Engineer: The target is a Flavobacterium T9SS type A sorting domain-containing protein, possibly just one domain: MWARNAIPRYRVRMNNINKEELITNPTSFSLYPNPAVTAVTLSYSLELEGATLEIYDLTGRNITKKALSSADKEVTLSIDSYPAGMYMLVVKQADAMLWQHKLIIK

The starting minibinder has 82 residues: HENSPFDNYFNQLLIIEMVIEFLDELLEKMGEGDEEKKREIERLKSRAERMKERLEQEGSVPPREMEEFARELQKFLKKILS

Folding the sequences together gives this model.
């Protein structure tokens, strides 16, 4: 009832999104190496203000959150303490999801 | 620092969709052979699709169910990544 009508616009877009809207920004971000062993780098070619990089495990728990500097073109994270497995990496700005990608840690 | 209920729904949805996409990629890359592994992937994918449907209908997946699926998937991934 109320919850369906109150679902954030982003969640509604996820359910009804045609693929083209999600793809409009994939060239702004690049994640390597993937699979990663001890470190991973996010490269971004567009200016980002107030953006954060977040990594989630498969249960939805946030394990990393880092502010992205608008003065840089990349950020490198140490991951050698994380168990091998699959993770979700996201770039957020305010309430908007700018990018998401799987991260495989070996 | 728990997120709002809407953030948790979003995270669960993205995780489930990411898993489905990854399992599809694995199926596409697997050629001939290893039919048992293909069946395991298809079973995991079917489970993830049911969890997605439940998430969309109910607004969340119970934490225990997410943990059990994540554990099963991680065990599978450890097998194929090693």
């Amino acid at each position: 009832m109320w919850a369906r009508n109150a679902i954030p616009r982003y969640r509604v877009r996820m359910n009804n999104i045609n693929k083209e809207e999600l793809i409009t920004n994939p060239t702004s971000f690049s994640l390597y190496p993937n699979p990663a062993v001890t470190a991973v780098t996010l490269s971004y070619s567009l200016e980002l203000e107030g953006a954060t990089l977040e990594i989630y495990d498969l249960t939805g728990r946030n394990i990393t959150k880092k502010a992205l500097s608008s003065a840089d073109k990349e950020v490198t994270l140490s991951i050698d303490s994380y168990p091998a497995g699959m993770y979700m990496l996201v770039v957020k700005q305010a309430d908007a999801m700018l990018w998401q990608h799987k991260l495989i840690i070996k | 620092h728990e997120n709002s209920p809407f953030d948790n729904y979003f995270n669960q949805l993205l995780i489930i969709e990411m898993v489905i996409e990854f399992l599809d990629e694995l199926l596409e890359k697997m050629g001939e052979g290893d039919e048992e592994k293909k069946r395991e992937i298809e079973r995991l994918k079917s489970r993830a699709e049911r969890m997605k449907e439940r998430l969309e209908q109910e607004g969340s997946v119970p934490p225990r169910e997410m943990e059990e699926f994540a554990r099963e998937l991680q065990k599978f991934l450890k097998k194929i990544l090693s």

Where do they meet?

Analyst: Binder helices 1 and 3 cover a largely hydrophobic site, including target strand residues Y56, M86, M88, K102 and I104 and loop residues L58 and T59. All structures, gains, losses and neutral effects here are computed estimates, not measurements.

Engineer: What does M18A do?

Analyst: Predicted affinity holds steady, so the starting design remains the incumbent, our best so far. In helix 1, methionine reaches target M86, Y87, M88 and K102; alanine reaches only M88. The pose shifts, bringing binder V19 against target M86 and binder F22 against target I104, which may compensate.

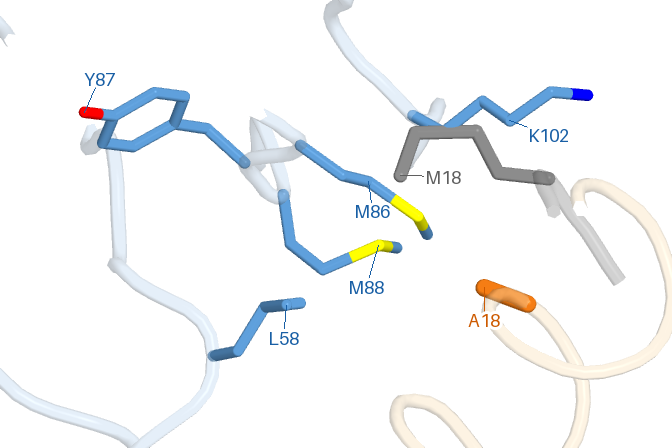
M18A, with the old side chain gray, the new one orange, and target residues including M86, M88 and K102 blue. Throughout, dashed lines are the polar contacts of just the one model drawn; the discussion ignores those that don't recur across predictions.

Engineer: And A70L with Q74L?

Analyst: Predicted affinity falls sharply, and the pair is dropped. In helix 3, A70 rests on target L58 and Q74 grazes target A84. The mutant cannot be placed reliably, so neither replacement can be singled out.

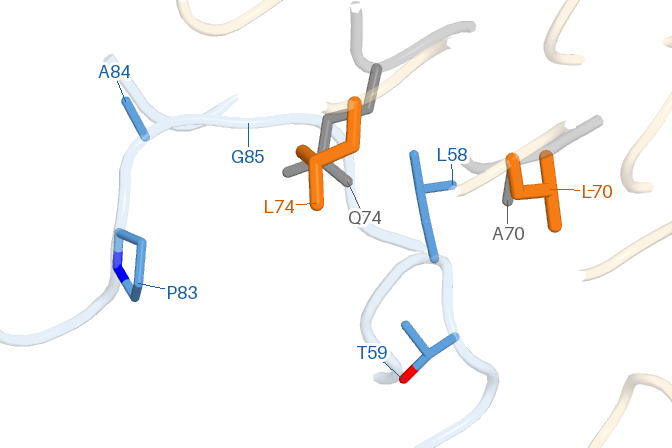
A70L and Q74L near target L58, T59 and A84.

Engineer: How about F69M with L81M?

Analyst: They are expected to enhance affinity, and both are kept. In helix 3, position 69 now brushes target L58, while M81 retains target I104 and adds K106. Binder L73 also gains target M86. Flexible methionines may fit better, though their separate contributions are unknown.

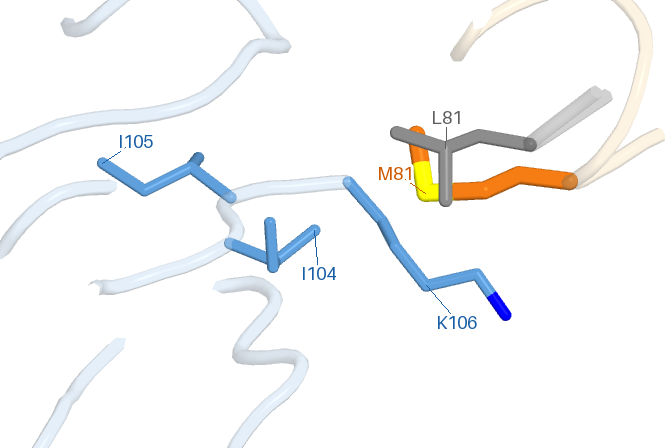
L81M beside target I104 and K106.

Engineer: What about A70Y?

Analyst: This mutant is far inferior by the score and is discarded. Alanine sits against target L58, whereas tyrosine leaves no dependable pose. The ring probably lacks room beside that loop.

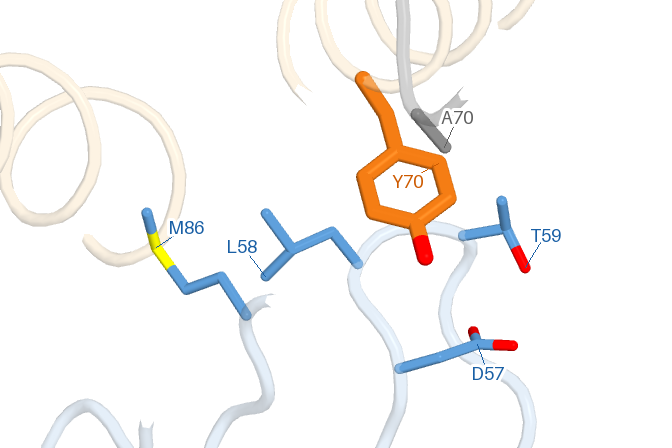
A70Y near target D57, L58 and T59.

Engineer: And N11I?

Analyst: Predicted affinity rises, making this the incumbent. In helix 1, asparagine only skims target Y56 and M88; isoleucine settles against Y56, plausibly because a nonpolar side chain suits that ring. Other contacts rearrange too, with binder M66 gaining target T59.

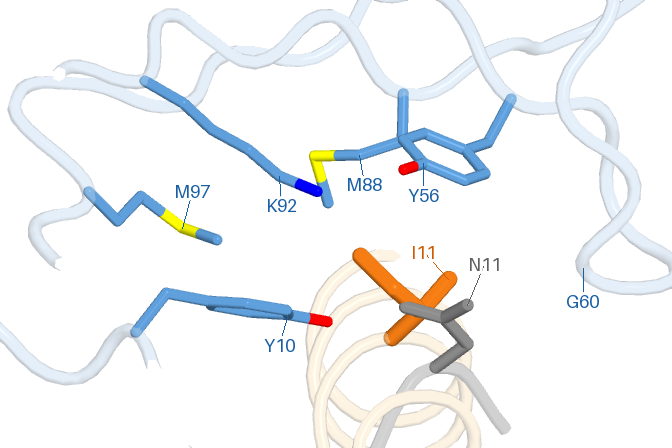
N11I beside target Y56 and M88.

Engineer: What does the binder's E56Y do?

Analyst: Predicted affinity is essentially unchanged, so glutamate stays. This helix 2 position goes from no stable contact to grazing target N5, while some packing elsewhere is lost.

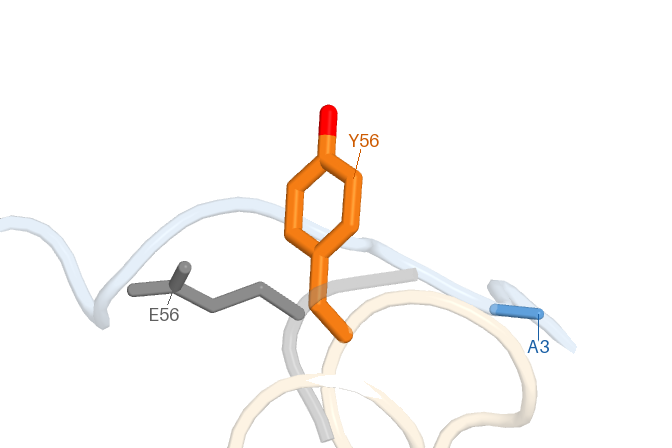
E56Y with target A3.

Engineer: And V19I with L77Y?

Analyst: The mutant ties by the score and is set aside. I19 in helix 1 meets target L58 more fully than valine does, but position 77 in helix 3 loses target M86. These effects may cancel.

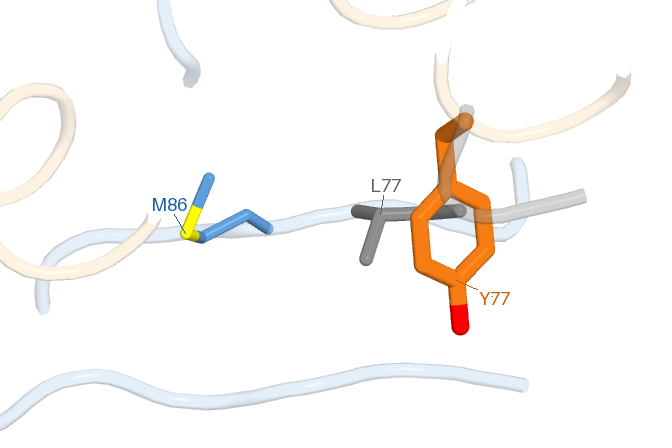
L77Y with target M86.

Engineer: How do L13W and E58N fare?

Analyst: They leave predicted affinity level, and neither is kept. These positions, in helices 1 and 2, have no lasting target contact before or after.

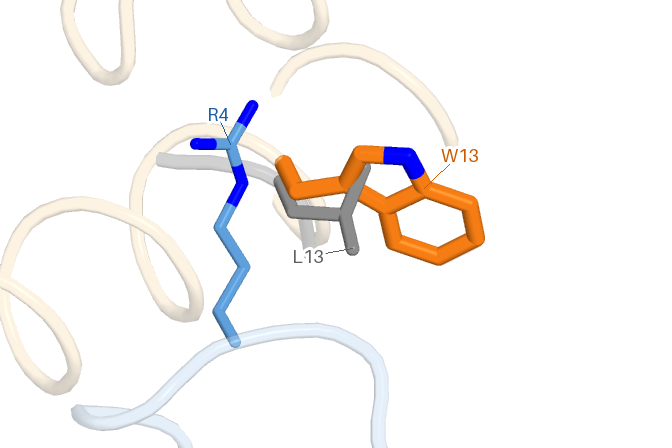
L13W with target R4.

Engineer: What of I15L with G59P?

Analyst: No real change in affinity is expected, so the incumbent stands. L15 in helix 1 keeps target L58 and adds M88, without evident benefit. Binder loop position 59 stays off the interface.

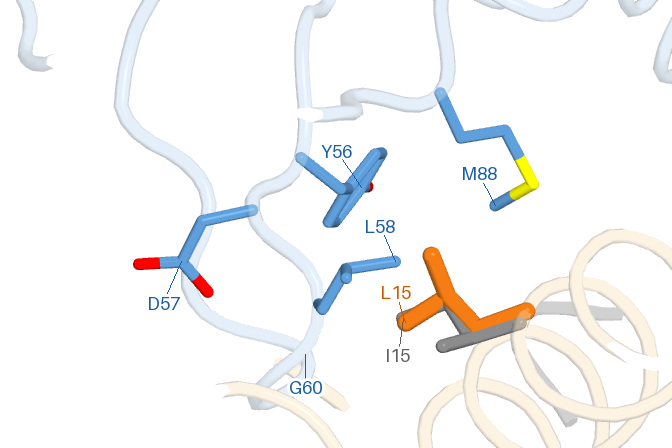
I15L near target L58 and M88.

Engineer: And E25N with Q74N?

Analyst: Predicted affinity is higher, and both carry forward. Position 25 in helix 1 gives up its salt bridge to target K102. Position 74 trades a hydrogen bond to the target backbone at A84 for one at M86, and nestles against target G85. The shorter amide may suit this strand, although the pair shares the credit.

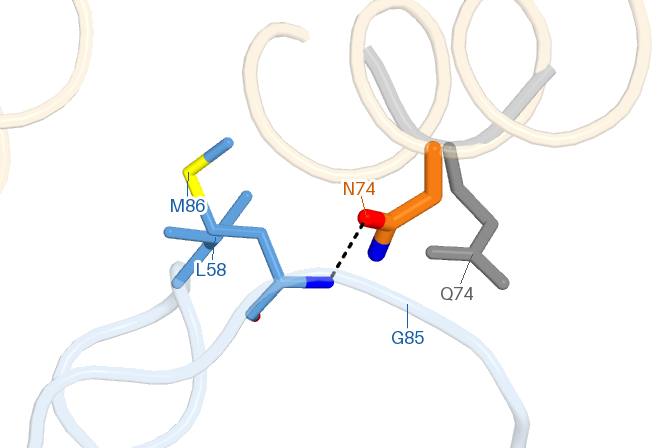
Q74N near target G85 and M86, with the old binder laid onto the new pose.

Engineer: What does Y9M do?

Analyst: It is equivalent by the score, so tyrosine remains. Neither side chain steadily engages the target from this helix 1 position.

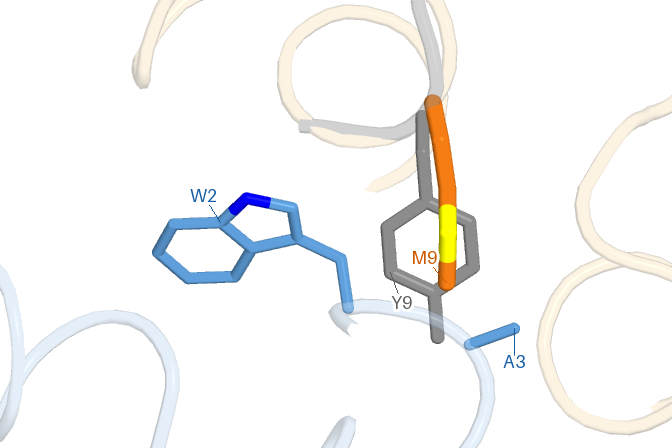
Y9M with target W2 and A3, the old binder overlaid on the new pose.

Engineer: And F10M with A70E?

Analyst: Predicted affinity hardly moves, and the incumbent stays. Position 10 in helix 1 switches from target M97 to I7 and Y10. E70 keeps target L58 and adds T59, but approaches the like charge of target D57. Position 70 can therefore hold more than alanine, perhaps when the side chain is flexible and unbranched near its base.

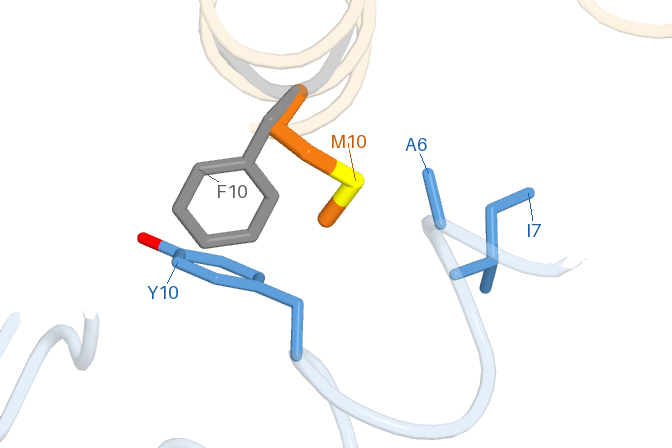
F10M near target I7 and Y10, with the old binder overlaid on the new pose.

Engineer: How about L13M with L77A?

Analyst: The pair is expected to reduce affinity and is dropped. M13 gains target W2, but A77 loses target M86, and binder I11, L14 and I15 all slip off target M88. Since the earlier L77Y mutant loses the M86 contact without a net penalty, the wider rearrangement may matter more.

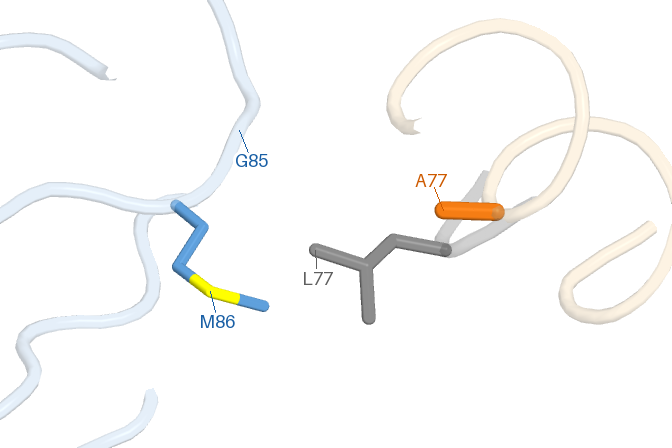
L77A near target G85 and M86.

Engineer: And F6Y with F22H?

Analyst: Predicted affinity is similar, so neither helix 1 replacement is adopted. Position 6 goes from no stable contact to brushing target W2. H22 preserves phenylalanine's packing against target M86 and K102 and adds a hydrogen bond to K102, whose value may be offset by the cost of shedding water.

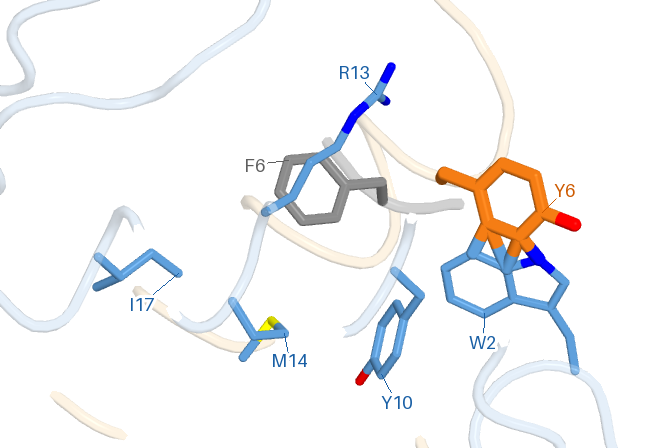
F6Y near target W2, Y10 and R13.

Engineer: What about I11M with L14D?

Analyst: The mutant is level by the score and is not retained. M11 covers target Y56 and M88 as isoleucine does. In helix 1, D14 keeps target M88, exchanges M97 for Q100, and forms a salt bridge with target R13, possibly making up for lost hydrophobic packing.

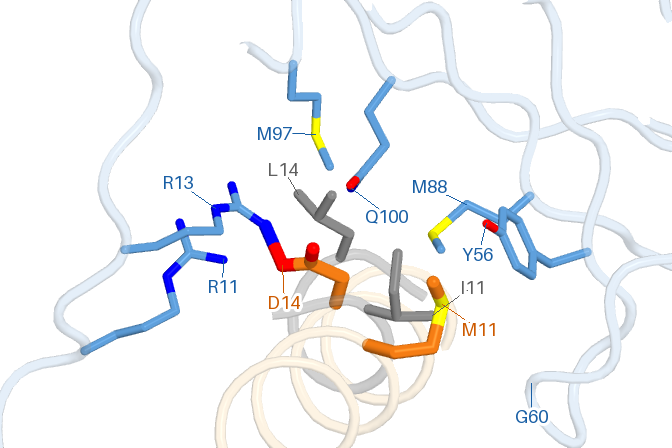
I11M and L14D among target R13, Y56, M88 and Q100.

Engineer: And M51L with M81L?

Analyst: Affinity is expected to stay about the same, and both methionines remain. Position 51 in helix 2 is off the interface either way. M81 lies against target P35, I104 and K106, while leucine only skims the latter two. The contacts don't explain why that loss is tolerated.

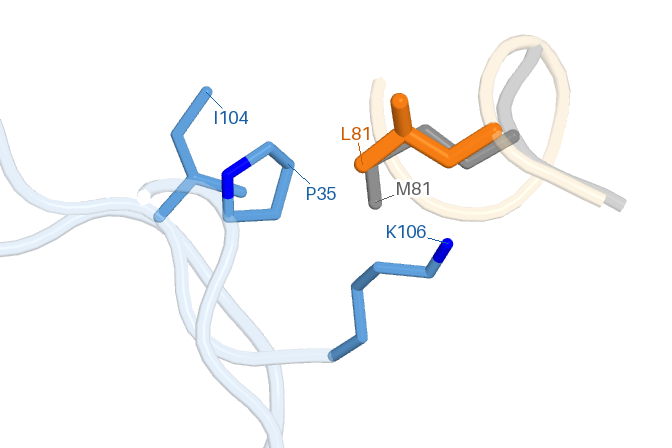
M81L beside target P35, I104 and K106.

Engineer: How do Y9M and N74Y fare together?

Analyst: Predicted affinity is much lower, so both are rejected. Y9M alone is neutral and again makes no steady contact, which points to N74Y. Tyrosine loses the packing on target G85 and the backbone hydrogen bond to M86, merely grazing A84. Binder M81 also leaves target I104 and K106, suggesting that the ring displaces helix 3.

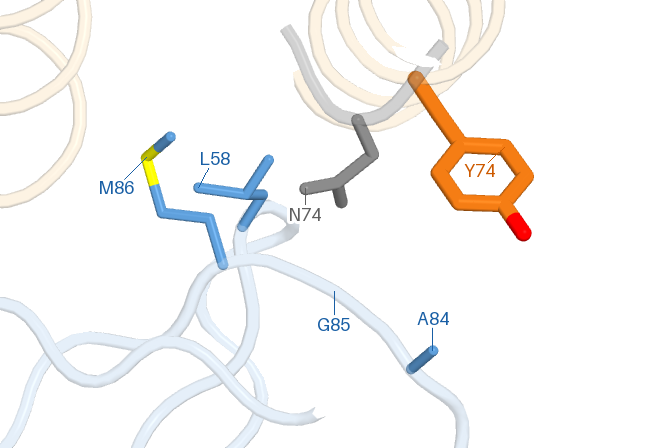
N74Y near target A84, G85 and M86.

Engineer: Which design is best overall?

Analyst: The one carrying N11I, E25N, F69M, Q74N and L81M. It is far superior to the start by the score, with a confidently predicted interface: HENSPFDNYFIQLLIIEMVIEFLDNLLEKMGEGDEEKKREIERLKSRAERMKERLEQEGSVPPREMEEMARELNKFLKKIMS

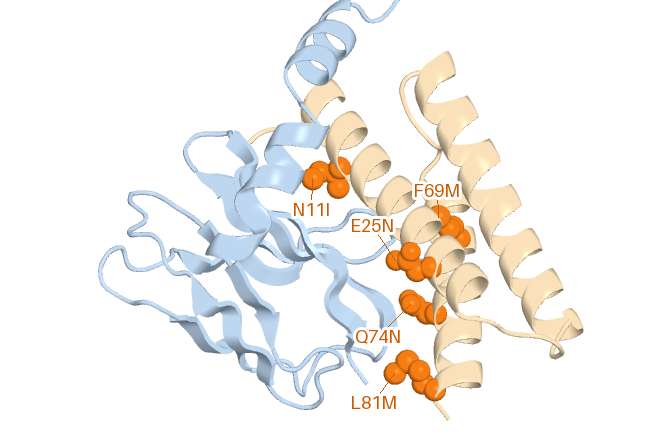
The final complex, with the target pale blue, the binder pale orange, and side chains that differ from the start as orange spheres.

Engineer: What does this target want from a binder?

Analyst: The predictions favor a broad nonpolar face across two helices. On helix 1, I11, L14, I15, M18 and F22 cover target Y56, L58, M86, M88, M97 and K102. The clearest single gain is a hydrophobic side chain at binder position 11. Its neighbors are fairly forgiving, tolerating A18 alone, and D14 or H22 in paired mutants.

On helix 3, they favor alanine at 70 against target L58, aliphatic side chains at 73 and 77 over target M86, and a small amide at 74 bonding to the target backbone. Methionine at 81 reaches target I104 and K106, though leucine appears acceptable.

They argue against tyrosine at binder position 70 or 74, leucines at both, and, less certainly, alanine at 77. Replacements at the fringe of the interface offer little predicted benefit.